Interviewer: The target is a protein tyrosine phosphatase family protein from Breoghania sp.

Target sequence: MIKDIFNLRMVSSQYWTAGQPSEEQLADVAKEGFDLVLNIAPQDPRYSLEDEERTVKSLGMEYQLIPIDFKAPTLEDYDRVEAALLMAKDKRVFIHCAANYRVTTIFGCFAVNHLGWSQAEWDDFIADVWNISEFPIWVDYKAQLKHHVKELAK

Starting minibinder sequence: QRLSPQEILRSLSPRQREALRAFIAAKFGDDPSDFFEEFGGDASDYFALQYLRRHGLLDEFLEAIR

Modelled complex:
């Protein structure tokens, strides 16, 4: 069931964010009319599908993997995800990681930078999925992203 | 009819979540707790439930905690 995708957030008709879907759930994503599955989690047998790229492509969708280390996210990681989302601006994108932790932080930053979100909307989006304050690396990374976006806007 | 792992997760008490981790350790040996603790909280428990489902053990776990 589409509603059972782990930590699914239907941000808009264009963007859904989530944790790791099953193969059956990816078929449901395809039936919804998504064009691109963007996976930002490293491959990990604890949660990764055997061959997600093959599954997604067999369903008629595009697939992109931009692995971001949960313990060491970088501004370059954000820039790669931002570039992918900008290249897909006319597509419906299903973006996921393992638990929607990486995605809410990185996509939220993209939404502030490109989709007119306020800082409060970004904060609420993260808080709806996880307690980021329990992860000091991600608190610091979110602050770096906020500064990074302000520098880019100049 | 069947509850998803996400629905099951919402229904588990703290004691049942501790039982989930013990159940994983008993079935799969020494290191599953380290496997699941990277994300903490709800994500670790969700992946544990998904792991049990993949291995056909979810119903056995649910029965054990009734």
């Amino acid at each position: 069931m589409i509603k059972d995708i782990f930590n699914l957030r239907m941000v808009s008709s264009q963007y859904w964010t989530a944790g790791q879907p099953s193969e059956e759930q990816l078929a449901d994503v395809a039936k919804e009319g998504f064009d691109l599955v963007l996976n930002i989690a490293p491959q990990d047998p604890r949660y990764s599908l055997e061959d997600e790229e093959r599954t997604v492509k067999s369903l008629g969708m595009e697939y992109q993997l931009i692995p971001i280390d949960f313990k060491a996210p970088t501004l370059e990681d954000y820039d790669r995800v931002e570039a992918a989302l900008l290249m897909a601006k006319d597509k419906r994108v299903f973006i996921h990681c393992a638990a929607n932790y990486r995605v809410t932080t990185i996509f939220g930053c993209f939404a502030v930078n490109h989709l007119g979100w306020s800082q409060a909307e970004w904060d609420d989006f993260i808080a709806d999925v996880w307690n980021i304050s329990e992860f000091p690396i991600w608190v610091d990374y979110k602050a770096q992203l906020k500064h990074h976006v302000k520098e880019l806007a100049k | 009819q069947r509850l998803s792992p996400q629905e099951i997760l919402r229904s588990l008490s703290p004691r049942q979540r501790e039982a989930l981790r013990a159940f994983i350790a008993a079935k799969f040996g020494d290191d599953p707790s380290d496997f699941f603790e990277e994300f903490g909280g709800d994500a670790s428990d969700y992946f544990a439930l998904q792991y049990l489902r993949r291995h056909g053990l979810l119903d056995e776990f649910l029965e054990a905690i009734r």

Designer: All structures and binding effects here come from computation, not measurement.

Interviewer: What happens when the binder takes S4A, E38N, A43L and Y46N together?

Designer: Predicted affinity falls. The substitutions span a loop and helices 3 and 4, but neither version settles into a reliable position on the target, so contacts cannot explain the drop. The starting design remains the baseline.

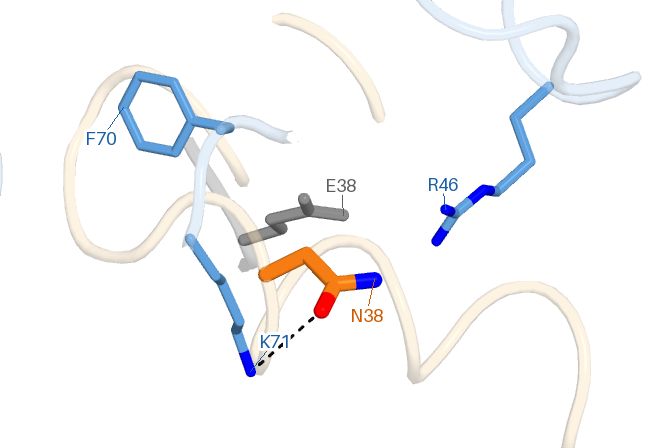
E38N is shown near target Arg46, Phe70 and Lys71, with the old side chain gray, the new one orange and target residues blue, as in all close-ups. In every panel, a dashed line is a polar contact in that particular model; the discussion ignores those that don't recur across predictions.

Interviewer: What about E38K with F47Y?

Designer: This candidate also lowers predicted affinity. It reverses a charge in helix 3 and adds a hydroxyl to a ring in helix 4. With the binding arrangement still uncertain, neither substitution can be singled out.

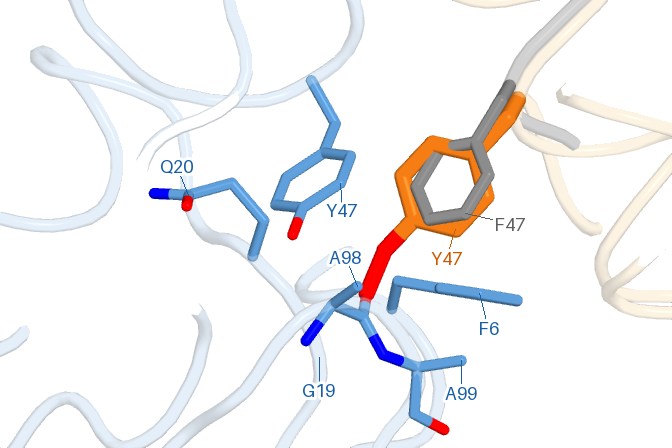
F47Y is shown with target Phe6, Tyr47, Ala98 and Ala99.

Interviewer: And Q6G, F35Y, A43V and Y46F?

Designer: Predicted affinity falls again. Glycine in helix 1 and valine in helix 4 could make those helices less stable, but that is general chemistry, with no dependable complex to support it.

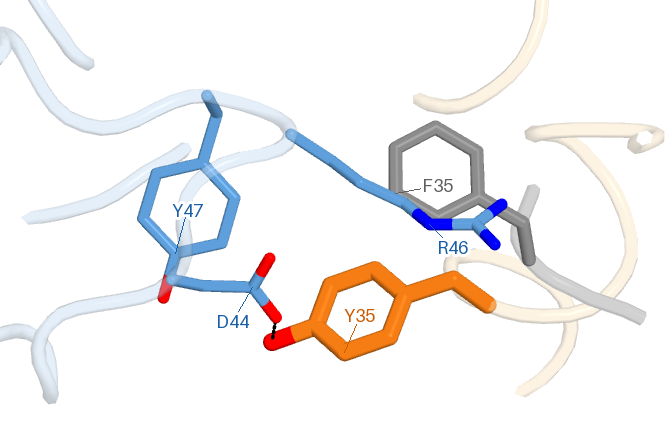
F35Y is shown with target Asp44, Arg46 and Tyr47.

Interviewer: Suppose the substitutions are Q6R, F39W, G40E and Y46Q.

Designer: Predicted affinity stays about level. Despite new charges in helix 1 and a loop, and a larger ring in helix 3, the binder still has no clear placement. The baseline stands.

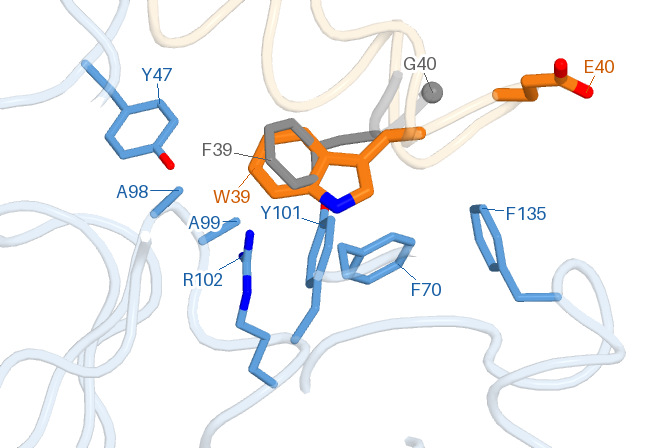
F39W and G40E are shown with target Tyr47, Phe70, Ala98 and Tyr101.

Interviewer: How do F35L and F39Y fare?

Designer: They leave predicted affinity essentially unchanged. Helix 3 loses one ring and gains a hydroxyl on another, without finding a definite site.

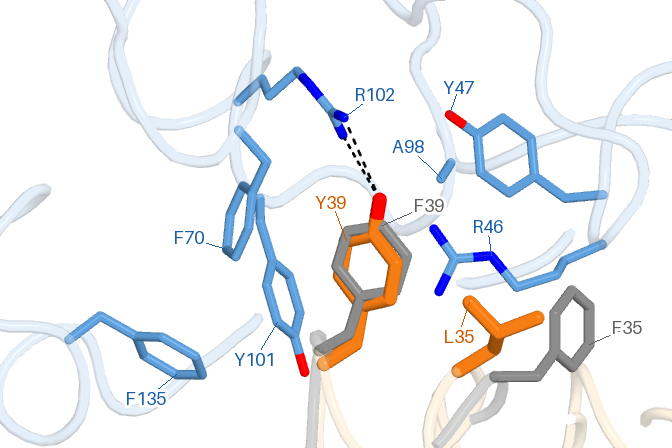
F39Y and F35L are shown with target Arg46, Tyr47, Ala98 and Tyr101.

Interviewer: What does Q50F do alone?

Designer: Predicted affinity hardly moves. Replacing an amide with a hydrophobic ring in helix 4 is not enough to locate the binder.

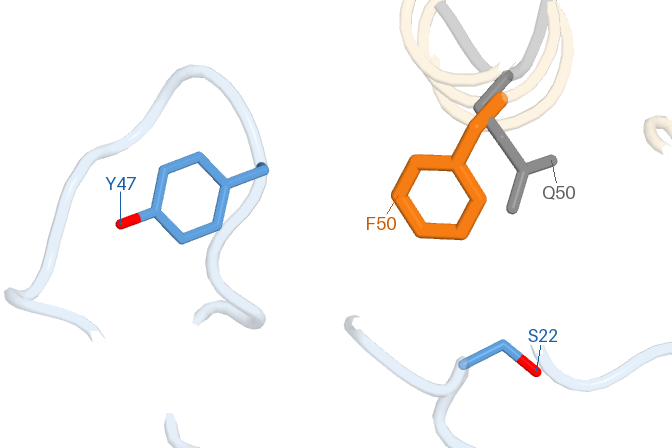
Q50F is shown with target Ser22 and Tyr47.

Interviewer: And R54Q?

Designer: There is little change in predicted affinity. Helix 4 loses a positive charge, the placement stays unresolved, and the starting design remains the baseline.

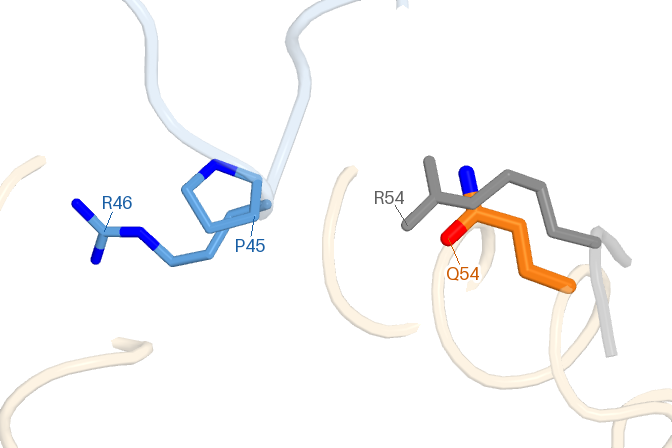
R54Q is shown with target Pro45 and Arg46.

Interviewer: What comes of P32D?

Designer: Predicted affinity rises sharply. The binder now adopts a well-defined position, with its Asp32, in helix 3, forming a salt bridge to Arg46 in a target loop. Proline has no charge to offer that arginine, so the pairing plausibly anchors the complex, although removing proline may also affect the helix. This candidate becomes the baseline.

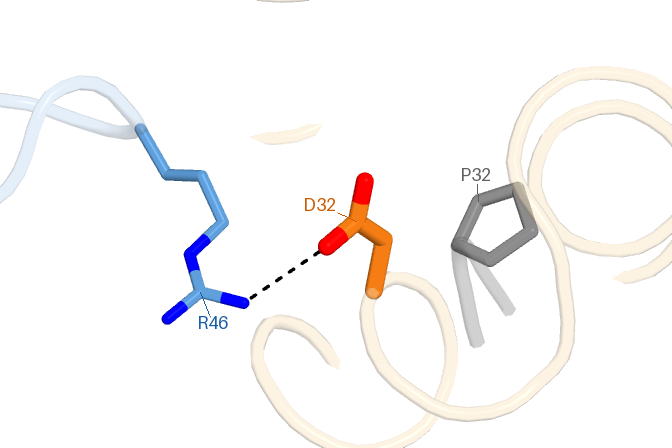
P32D is shown with target Arg46.

Interviewer: On that baseline, what about Q6T, F39Y, F47L and E63D?

Designer: Together they lower predicted affinity. The binder's Phe47 rests against target Phe6, Tyr47, Ala98 and Ala99, whereas the smaller leucine reaches only Ala98. Binder Thr6 loses glutamine's hydrogen bond to the backbone of target Asp4. Binder Tyr39 packs against target Ala98, Ala99 and Tyr101 but leaves Tyr47, and position 63 makes no lasting contact either way. Thinner packing may explain the loss, despite a new contact between binder Ala43 and target Tyr101.

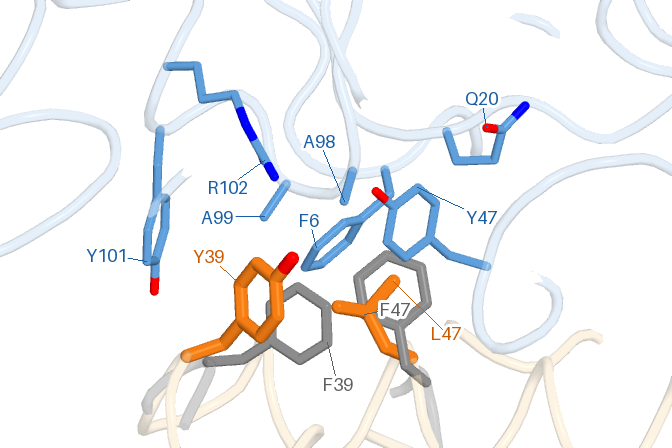
F39Y and F47L are shown with target Phe6, Tyr47, Ala98 and Tyr101.

Interviewer: What is the effect of D32R?

Designer: Predicted affinity falls steeply. The salt bridge to target Arg46 disappears, along with any reliable placement. A positive side chain would repel that arginine, which supports the idea that the negative charge matters. Asp32 stays.

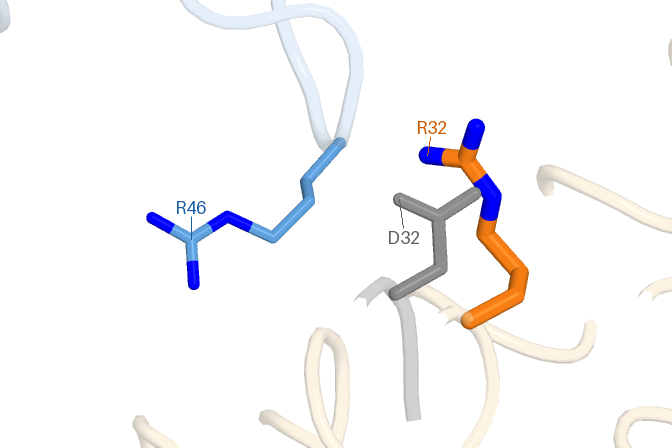
D32R is shown with target Arg46.

Interviewer: How does Q50F behave with Asp32 present?

Designer: It brings a large fall in predicted affinity. The binder's Gln50 has no persistent partner on the target, yet replacing it leaves the whole complex uncertain. The ring may not fit among its present neighbours, but the contacts do not show why.

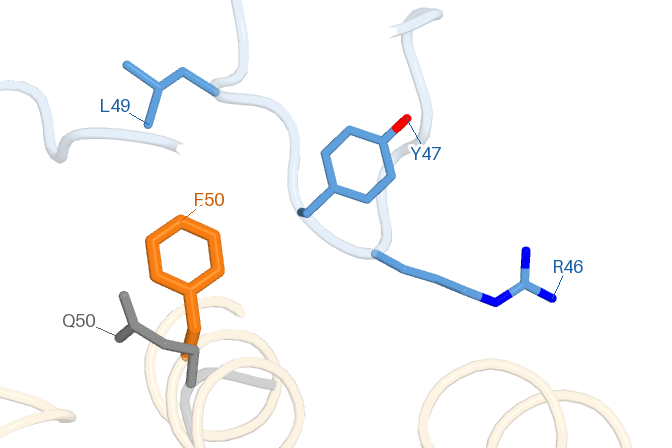
Q50F is shown with target Arg46, Tyr47 and Leu49.

Interviewer: Take F36L, E38D, F39Q and F47Y.

Designer: Predicted affinity drops a long way, and the defined arrangement is lost. In the baseline, binder Phe36 lies against target Arg46, binder Glu38 pairs with target Lys71, and binder Phe39 and Phe47 both cover target Tyr47 and Ala98. Shorter or more polar side chains could weaken any of these contacts, so the blame cannot be divided.

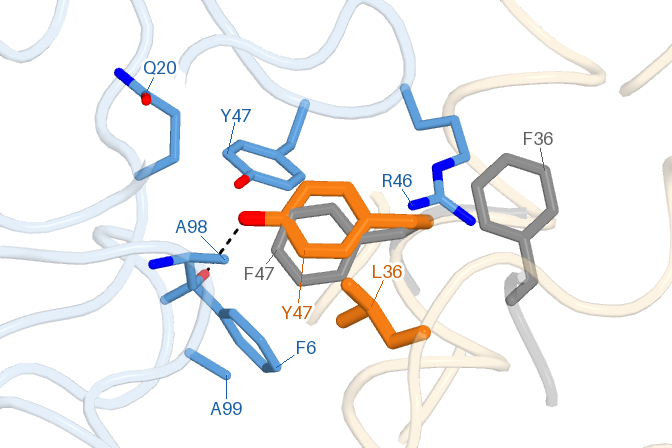
F47Y and F36L are shown with target Phe6, Arg46, Tyr47 and Ala98.

Interviewer: And F35Y, E38I, D42S and F47N?

Designer: Again predicted affinity falls heavily, with no trustworthy placement. Isoleucine cannot keep the salt bridge to target Lys71, and asparagine is a small, polar replacement for the binder's well-packed Phe47. Binder Phe35, which leans on target Asp44, Arg46 and Tyr47, changes too, as does binder Asp42, which only grazes target Phe6. Several of these could contribute.

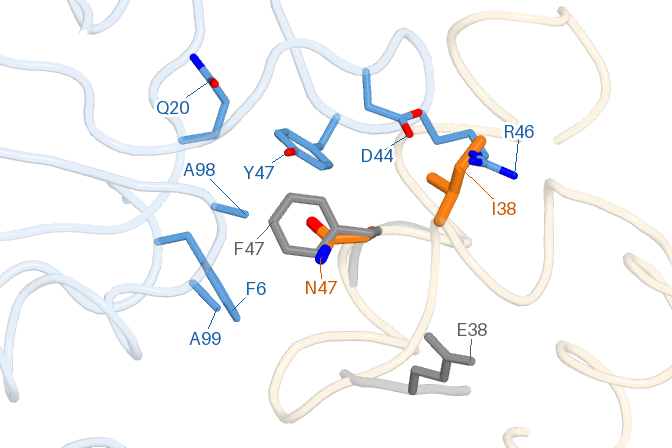
F47N and E38I, laid onto the earlier design's pose, are shown with target Phe6, Arg46, Tyr47 and Ala98.

Interviewer: What does F39Y do by itself?

Designer: Predicted affinity falls. Like phenylalanine, the new tyrosine touches target Ala98 and makes a backbone hydrogen bond to target Tyr101, but its packing shifts from target Tyr47 to Tyr101. The hydroxyl gains no hydrogen bond, so it may be a cost without a return here.

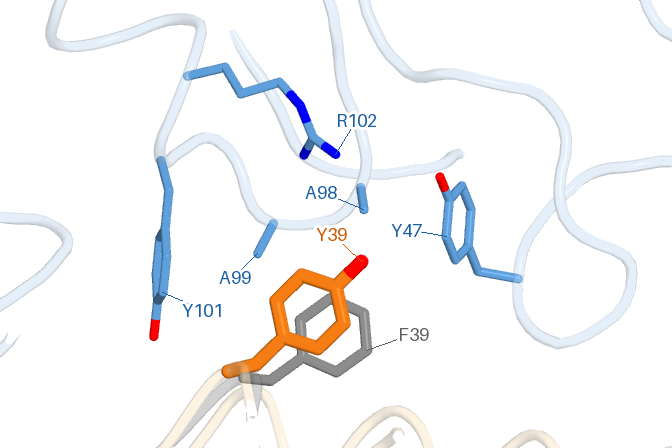
F39Y is shown with target Tyr47, Ala98 and Tyr101.

Interviewer: Now consider Q6T, F39Y, F47L and R54Q.

Designer: The combination lowers predicted affinity. Binder Thr6 keeps the hydrogen bond to target Asp4, and binder Tyr39 gains one to target Arg102. Position 54 moves its hydrogen bond from the backbone of target Pro45 to that of Ser48. However, binder Leu47 reaches only target Ala98, binder Phe35 leaves target Asp44, and binder Glu7 approaches the like-charged target Asp4. Those costs may outweigh the gains, and the baseline still carries only P32D.

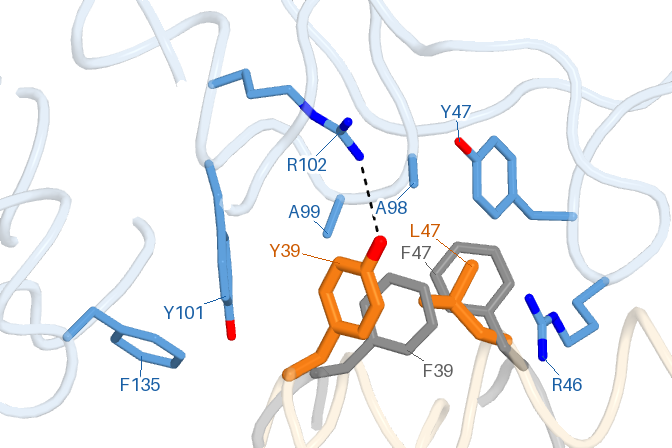
F39Y and F47L are shown with target Tyr47, Ala98, Tyr101 and Arg102.

Interviewer: What about Q6T, F39Y, F47L and Q50F?

Designer: Predicted affinity rises, and all four enter the baseline. Where glutamine had no stable contact, binder Phe50 packs against target Gln20, Pro21, Ser22, Tyr47 and Leu49. Binder Leu47 touches just target Tyr47, while binder Tyr39 reaches target Phe70 and hydrogen-bonds to Arg102. Binder Thr6 holds on to target Asp4, and binder Arg10 gains a salt bridge to it, although binder Glu7 crowds that same acid and binder Glu38 loses target Lys71.

Q50F alone sharply lowers predicted affinity once Asp32 is present, and the other three appear together in losing candidates, so they seem to depend on one another. Perhaps the smaller Leu47 makes room for Phe50 one helical turn away, but no candidate isolates that pair.

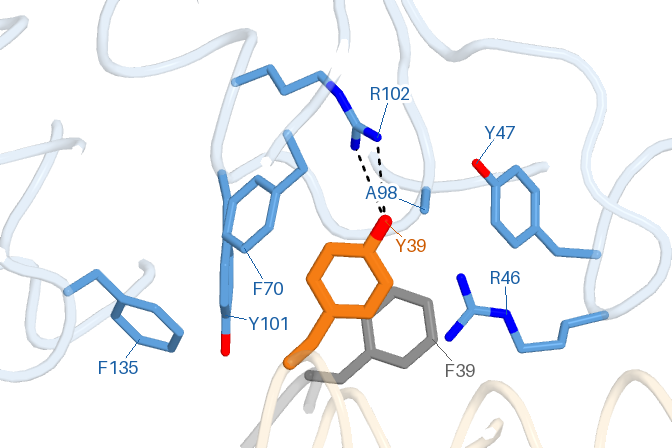
F39Y is shown with target Phe70, Ala98, Tyr101 and Arg102.

Interviewer: How does R54Q fare on this baseline?

Designer: Predicted affinity falls. The binder's Arg54 now forms salt bridges with target Glu23 and Glu50 and lies against Leu49, while the shorter, neutral glutamine only brushes target Ser48 and Leu49. The charge probably matters once the binder is positioned to use it, which fits the lack of effect in the starting design. Arg54 stays.

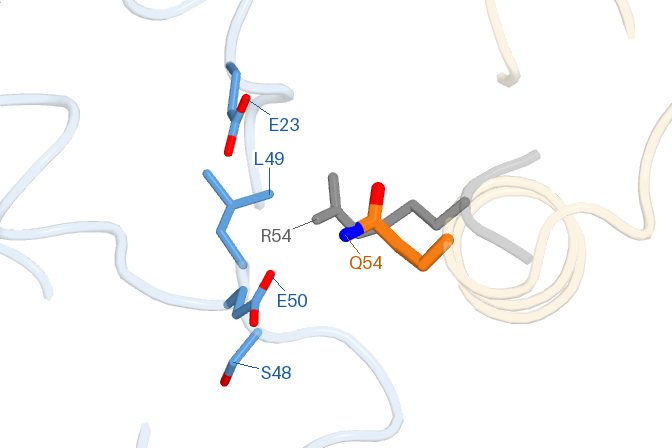
R54Q is shown with target Glu23, Ser48, Leu49 and Glu50.

Interviewer: And L47K?

Designer: It causes a steep fall in predicted affinity. Binder Leu47 sits against the ring of target Tyr47, and with lysine the complex loses its definition. Burying a positive charge there, not far from target Arg46, is probably costly, so leucine is kept.

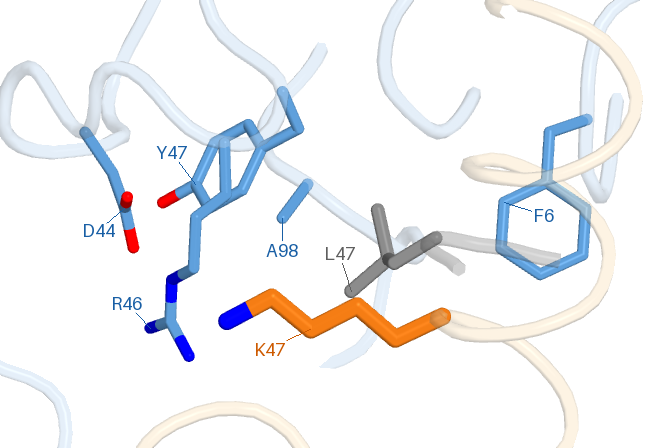
L47K is shown with target Arg46, Tyr47 and Ala98.

Interviewer: What happens with D45V and Y46F?

Designer: Predicted affinity rises greatly, and both helix 4 substitutions are kept. Binder position 45 has no consistent target contact before or after. Binder Phe46 keeps tyrosine's packing on target Phe6 but gives up its hydrogen bond to the backbone of target Gln20. Elsewhere, binder Leu9 joins the packing on target Phe6 and binder Glu38 regains target Lys71, while binder Tyr39 loses target Phe70 and Arg102. A more hydrophobic surround for target Phe6 may help, but the contacts do not fully explain so large a gain, and neither substitution can take the credit alone.

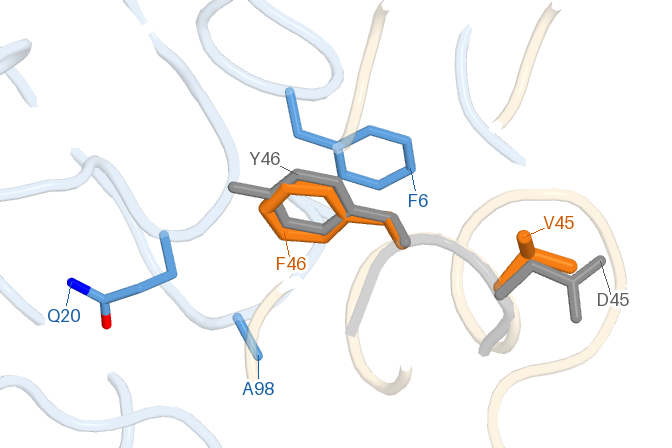
Y46F and D45V are shown with target Phe6, Gln20 and Ala98.

Interviewer: Which design comes out best overall?

Designer: That last candidate, with predicted affinity far above the start and a confidently modelled interface. It carries Q6T, P32D, F39Y, D45V, Y46F, F47L and Q50F.

Final sequence: QRLSPTEILRSLSPRQREALRAFIAAKFGDDDSDFFEEYGGDASVFLALFYLRRHGLLDEFLEAIR

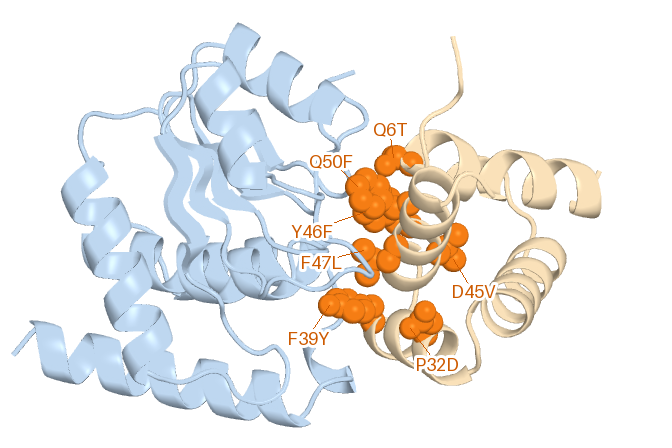
The whole final complex is shown with the target pale blue, the binder pale orange and the side chains that differ from the start as orange spheres.

Interviewer: What does this target want from a binder?

Designer: The predictions favor an acid at binder position 32 facing target Arg46, with the binder's aromatic Phe35, Phe36 and Tyr51 packed around that arginine. They also favor a positive side chain at 54, which pairs with target Glu23 in the final model. Binder Glu38 pairs with target Lys71 and binder Thr6 hydrogen-bonds to the backbone of target Asp4, though neither is tested alone.

Much of the rest is hydrophobic packing. Binder Leu9, Ala43 and Phe46 gather around target Phe6, binder Tyr39 covers target Ala98, Ala99 and Tyr101, and binder Leu47 meets target Ala98. Binder Phe50 lies across target Gln20 to Ser22, Tyr47 and Leu49.

The predictions argue against a positive charge at binder position 32, a charged or polar side chain at 47, and removing the charge at 54. Tyr39 and Phe50 are favored only as part of the set with Thr6 and Leu47, since each added alone to the P32D design lowers predicted affinity.